Engineer: A lone tryptophan sits among several leucines at the binding site of our target, a VapC family toxin from Sphingosinicella.

The target sequence is: MILLDTHVLLWFTLGNQKLGTQARQTIEDAMAQAAIAISVITFWEVSLLVSRRRLDLGATIGDWVSRFRTLEGVVVTDIQTEIAVAAGELPGSIHGDPADRMIIATARTWPCPLLTADRTILDYGAAGHVSAIDARV

The starting minibinder is: SDYYEEMLRLRERFRRGEELDVGESFGLAIFLQVELIEMERELERMRREGDSEEDVEELEEELERNEREFKEAERYFKRRLREHKEERERNQ

Here is the predicted structure of the unmutated complex.
Amino acid sequence: MILLDTHVLLWFTLGNQKLGTQARQTIEDAMAQAAIAISVITFWEVSLLVSRRRLDLGATIGDWVSRFRTLEGVVVTDIQTEIAVAAGELPGSIHGDPADRMIIATARTWPCPLLTADRTILDYGAAGHVSAIDARV
Amino acid sequence: SDYYEEMLRLRERFRRGEELDVGESFGLAIFLQVELIEMERELERMRREGDSEEDVEELEEELERNEREFKEAERYFKRRLREHKEERERNQ
């Protein structure tokens, strides 16, 4: 099981070269085993990007989101009470916004690796607080 | 410049027979399926509001073409994913 952050999901589906070769391979391997996870917090982030006109889906966010819940190879993870509490209690030094804290808490609680290009999250992983994989490699 | 424009480029590559990787084909399949959902909703609105029979028939024909394209893209994605799995198994 591998959890994708928002940018990684978008880069993967678009074939964007910001996603590194090893990361793409890792996602493809996991998808072949139905082991890709996407948090509902990603849908919130995409919704914000669309509402702020930073992203154009060519469709309503509701229609776009609905397809991920029905697709083979992907699991959509809800934010359970345990995850929400864990996001507030994260160990170490982390100043991430609420979305970062929620996705880190999700990865810790499953547990599973989080694939991300976010330097702050990668540094938090290097400190031993989450399993984080660099999406640019 | 953004997601929608990039998906239109992927769709054109697919229509030309260009190879798409697993991620691109997954993304295209989602895009085409979402388009069908929105077209079905528009068709329901047109029928409910009494739009002309000619306009309804035109959208129905377009929907049928897009359903075929989606099914082709879905089959392509599943094949690419299966090929990827087989390639990894041979390299073990």

Analyst: Every structure and outcome here comes from computational prediction, with nothing measured experimentally.

Engineer: Take E38→Y. The binder's E38 lies against target A59 and hydrogen-bonds to the T60 backbone, near the like charge of D63.

Analyst: Predicted affinity is lower. Tyrosine finds no stable partner, and the salt bridge from binder D21 to target R24 disappears. The backbone hydrogen bond probably outweighs any repulsion from D63.

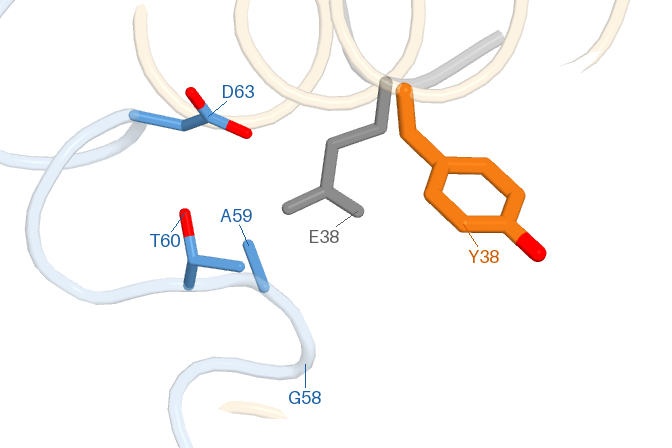
E38→Y beside target G58, A59, T60 and D63, with the old side chain gray, the new one orange and target residues blue. Here and below, any dashes link polar atoms that lie close in one sampled model; some don't hold up in repeat predictions, and the text doesn't count them.

Engineer: What about D21→M with V34→S? D21 makes that salt bridge but sits near target E28, while V34 touches target D63 and R67.

Analyst: The modelled interaction is essentially unchanged. Methionine rests against target G15 and R24, while serine only grazes its surroundings. Gains and losses may cancel.

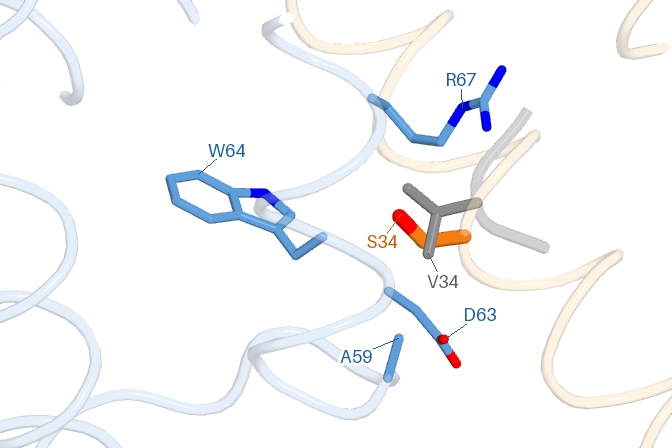
V34→S with target A59, D63, W64 and R67.

Engineer: And G23→L, where the glycine just brushes target F12 and T13?

Analyst: It is predicted to weaken binding sharply. The binder can no longer be placed reliably, so I can only infer that leucine is too bulky there.

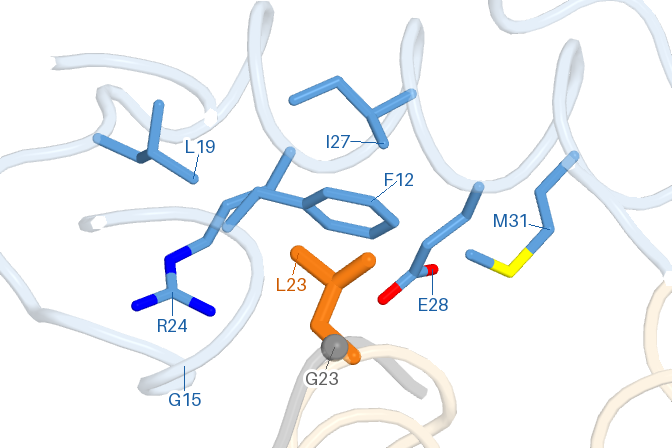
G23→L among target F12, G15, L19, R24, I27, E28 and M31.

Engineer: Consider E38→F with H84→Y. E38 holds target T60, and H84 touches target E28 and hydrogen-bonds to D29.

Analyst: This variant is a much poorer predicted binder. Y84 keeps those contacts and adds a hydrogen bond to the target's Q25 backbone, but F38 engages nothing and binder D21 loses its bridge. That resembles E38→Y, though either mutation could contribute.

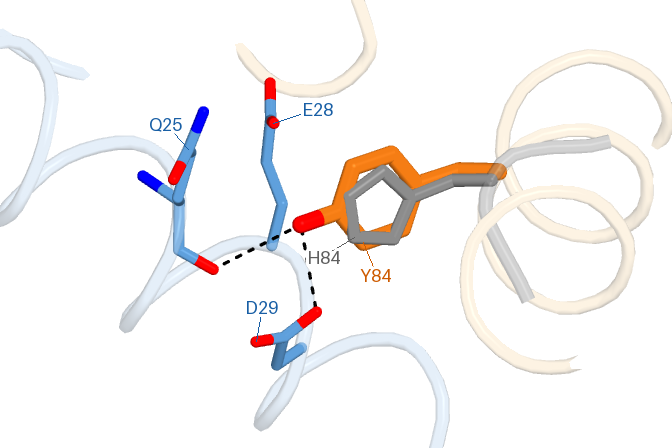
H84→Y with target Q25, E28 and D29.

Engineer: Suppose E38→Y, at the contact with target A59 and T60, comes with E61→R, whose glutamate has no steady partner.

Analyst: The modelled interaction gets weaker. Neither new side chain holds the target, so the likely cost is again the lost glutamate at 38.

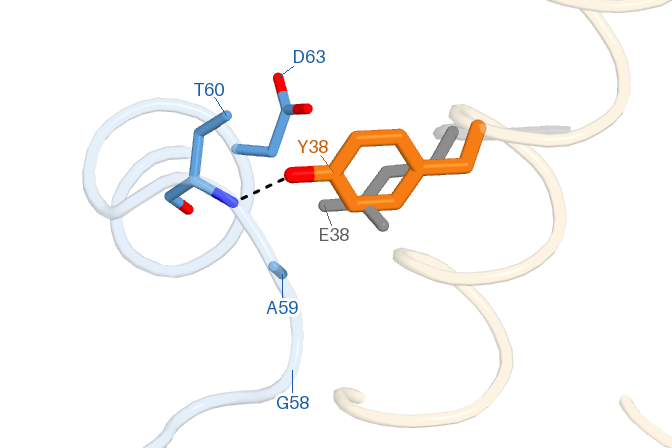
E38→Y with target G58, A59, T60 and D63.

Engineer: How about Y4→W with R88→E? Y4 lies along target D56, L57 and G58, sharing a backbone hydrogen bond with D56. R88 forms a salt bridge with target D29.

Analyst: The pair is expected to reduce affinity. Tryptophan preserves the tyrosine's contacts, whereas E88 puts a negative charge beside D29. Repulsion is plausible, but is not isolated here.

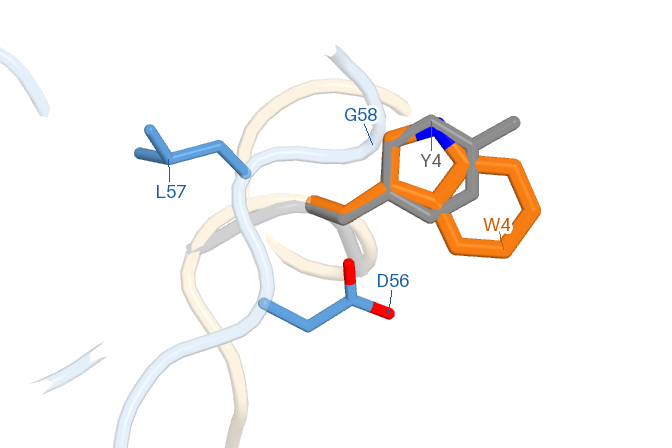
Y4→W along target D56, L57 and G58.

Engineer: What does F31→H do? The binder's phenylalanine hardly reaches target L57.

Analyst: Predicted affinity is higher, and this becomes the baseline. Histidine makes no lasting contact. Binder Y3 switches its hydrogen bond from target W64 to T13, and binder M7 leaves T13. The effect may be indirect, since these contacts don't clearly explain it.

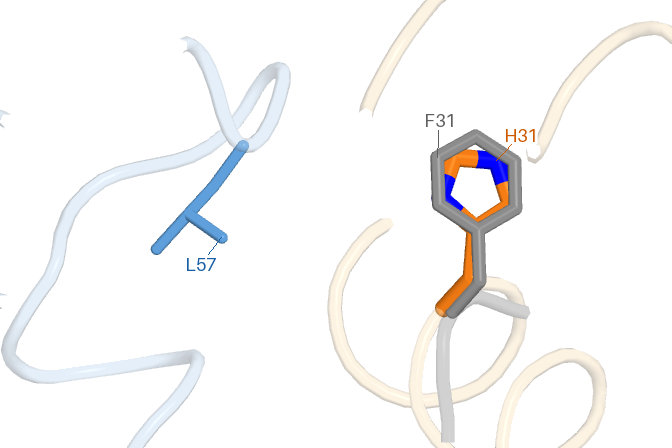
F31→H near target L57.

Engineer: From there, take D2→V. The aspartate touches target D56 and hydrogen-bonds to its backbone, despite their matching charges.

Analyst: The modelled interaction gets much weaker. Valine has no steady contact, and binder Q33 loses a hydrogen bond to target T70. Perhaps this position just before the first helix prefers a polar side chain.

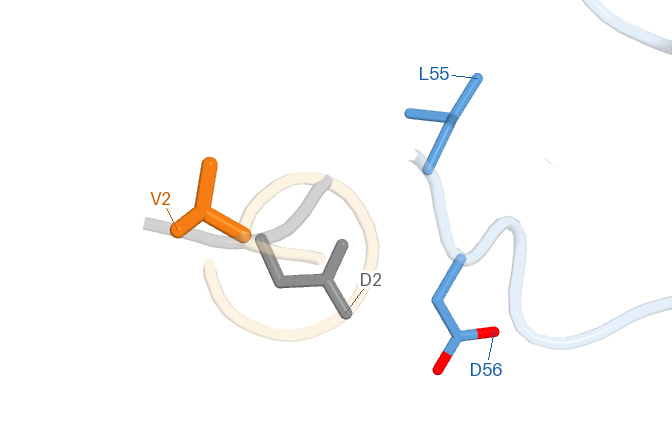
D2→V near target L55 and D56.

Engineer: And Y3→L? That tyrosine nestles against target L10, L14, L55 and L57 while bonding to T13.

Analyst: Predicted affinity is far lower. Leucine gains a backbone hydrogen bond with target D56 but loses L10 and T13. Hydrophobicity alone seems insufficient without tyrosine's reach and hydroxyl.

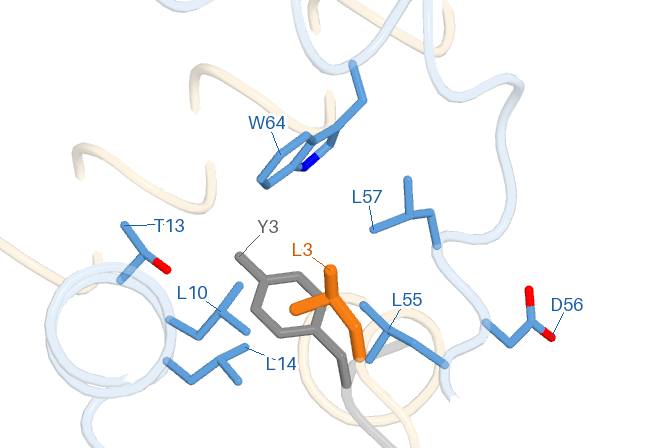
Y3→L with target L10, T13, L14, L55, D56, L57 and W64.

Engineer: What about N66→D, where the asparagine has no regular contact with the target?

Analyst: Predicted binding stays about level. Aspartate makes no contact either, so the added charge probably goes unfelt.

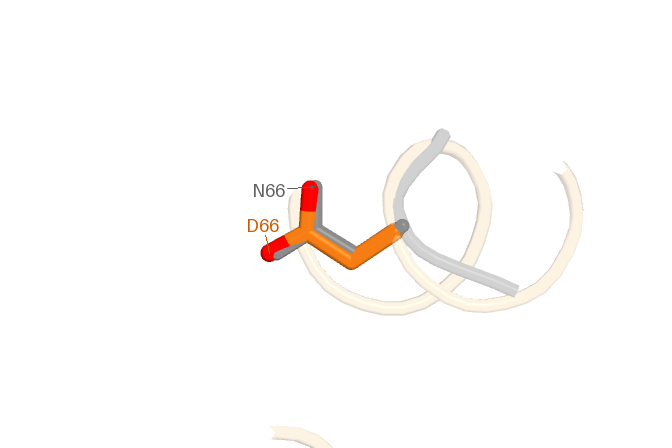
N66→D, with no target residue close enough to draw.

Engineer: Then take V34→P with L81→G. V34 meets target D63 and R67, and L81 meets target M31, A32 and E72.

Analyst: They are expected to reduce affinity greatly. Proline keeps valine's partners and adds A59, but glycine gives up all of leucine's. Both substitutions also tend to destabilize helices, so either could be responsible.

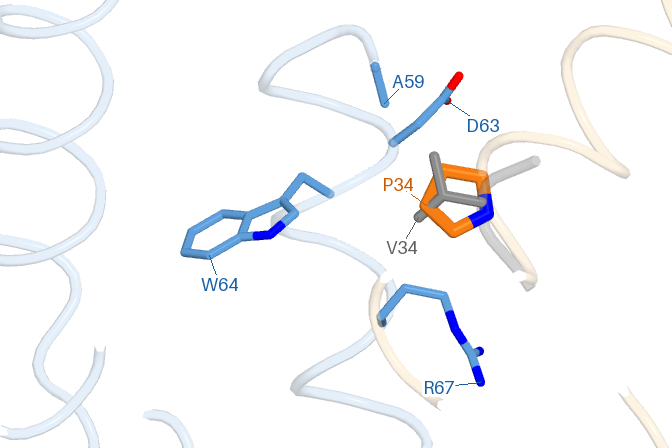
V34→P with target A59, D63, W64 and R67.

Engineer: How do D2→N and F26→W fare together? D2 bonds to the target's D56 backbone, and F26 sits among target T13, M31, F68, L71 and V74.

Analyst: They are predicted to strengthen binding, and both join the baseline. Tryptophan gives up F68 but reaches target L9 and F12, plausibly filling this hydrophobic pocket better. Binder E38 and H84 gain hydrogen bonds to target T60 and E28, respectively. Neither mutation can take sole credit. Asparagine lets go of D56 just as valine does, so that loss alone is unlikely to explain D2→V.

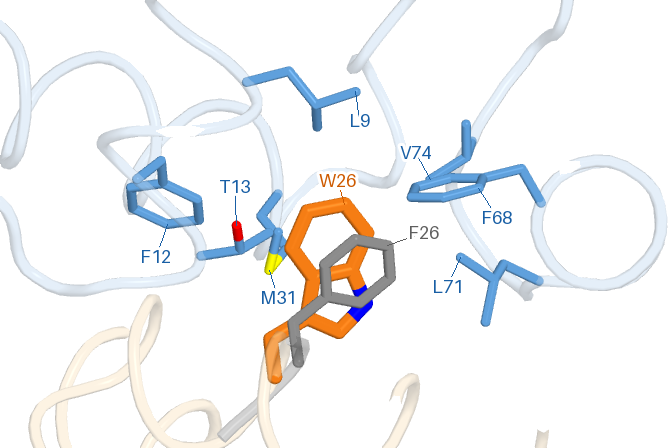
F26→W among target L9, F12, T13, M31, F68, L71 and V74.

Engineer: What of R41→G, at the salt bridge with target D63?

Analyst: Predicted affinity hardly moves. Glycine touches nothing, suggesting that this bridge contributes little.

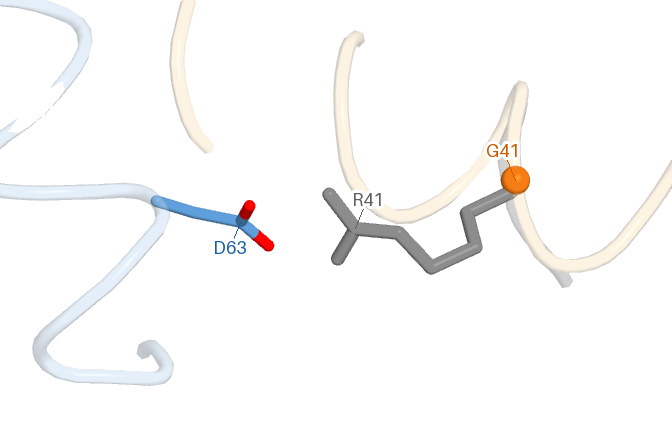
R41→G near target D63.

Engineer: And Y3→H, where tyrosine contacts four target leucines and T13?

Analyst: That gives a poorer predicted binder. Histidine retains target L14, L55 and L57 but, like leucine, misses L10 and the T13 hydrogen bond. A smaller ring apparently cannot span the site.

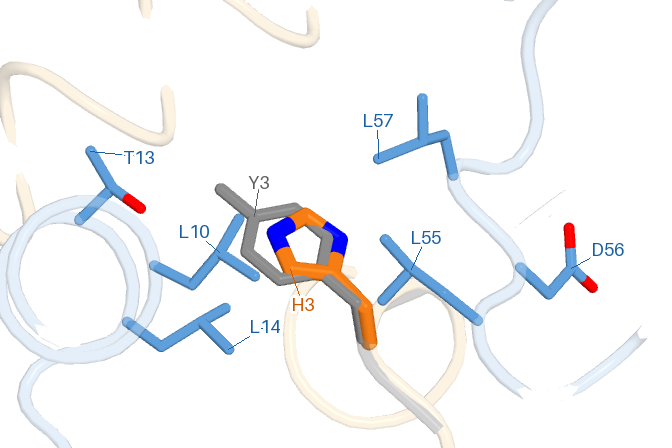
Y3→H with target L10, T13, L14, L55, D56 and L57.

Engineer: Consider E24→I with L81→F. E24 touches target G15, and L81 rests on target M31 and A32.

Analyst: The combination is predicted to weaken binding substantially. Isoleucine adds target L14 and phenylalanine keeps leucine's partners, while binder H84 loses its hydrogen bond to target E28. The contacts don't account for so large a drop.

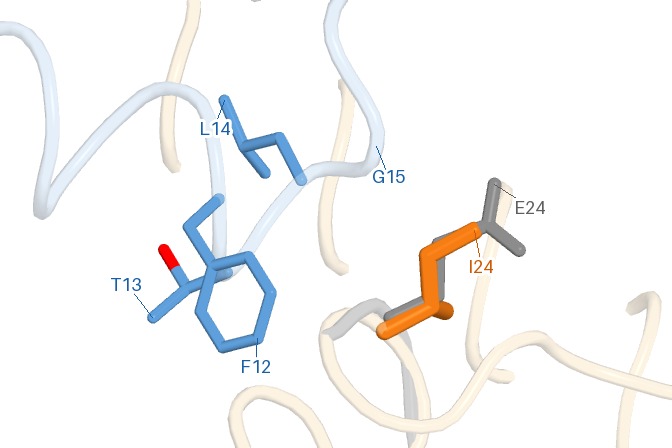
E24→I with target F12, T13, L14 and G15.

Engineer: What happens with F77→W, where phenylalanine leans on target M31?

Analyst: The modelled interaction is much the same, so the baseline stands. Tryptophan keeps M31, which binder V22 now also touches, but the larger ring finds no new partner.

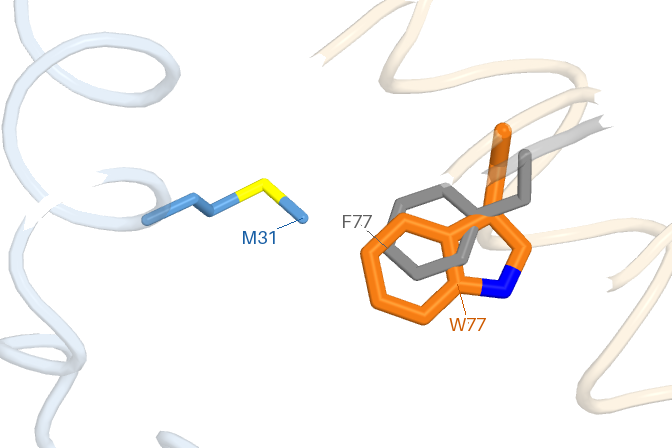
F77→W against target M31.

Engineer: Which design comes out best overall?

Analyst: The one carrying F31→H, D2→N and F26→W. It is a far better predicted binder than the start, with a confidently modelled interface.

Its sequence is: SNYYEEMLRLRERFRRGEELDVGESWGLAIHLQVELIEMERELERMRREGDSEEDVEELEEELERNEREFKEAERYFKRRLREHKEERERNQ

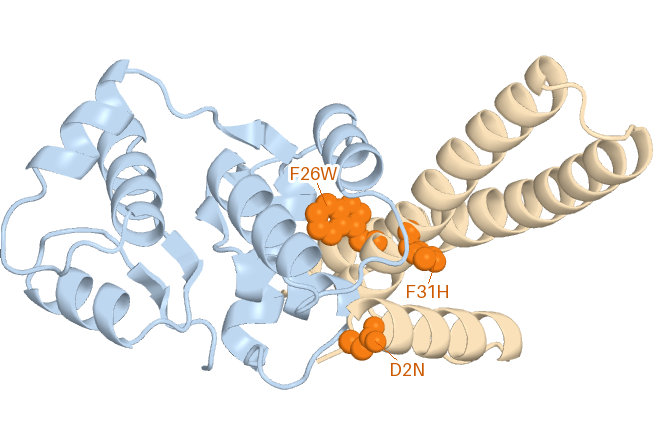
The final complex, with the target pale blue, the binder pale orange and side chains that differ from the start as orange spheres.

Engineer: So what does this target want from a binder?

Analyst: The predictions favor tyrosine at binder position 3, spanning the target's leucines and bonding to T13, and glutamate at 38, holding target T60. They favor histidine over phenylalanine at 31 and, as a pair, asparagine at 2 with tryptophan at 26 in the pocket around target F12 and M31. Retaining L81 against target M31 and A32, and R88 opposite target D29, also looks prudent, though both are only changed alongside other mutations. Positions 41, 66 and 77 appear more forgiving. The predictions disfavor bulk in place of G23, aromatics at 38, leucine or histidine at 3, valine at 2, and probably helix-breaking residues at 34 or 81.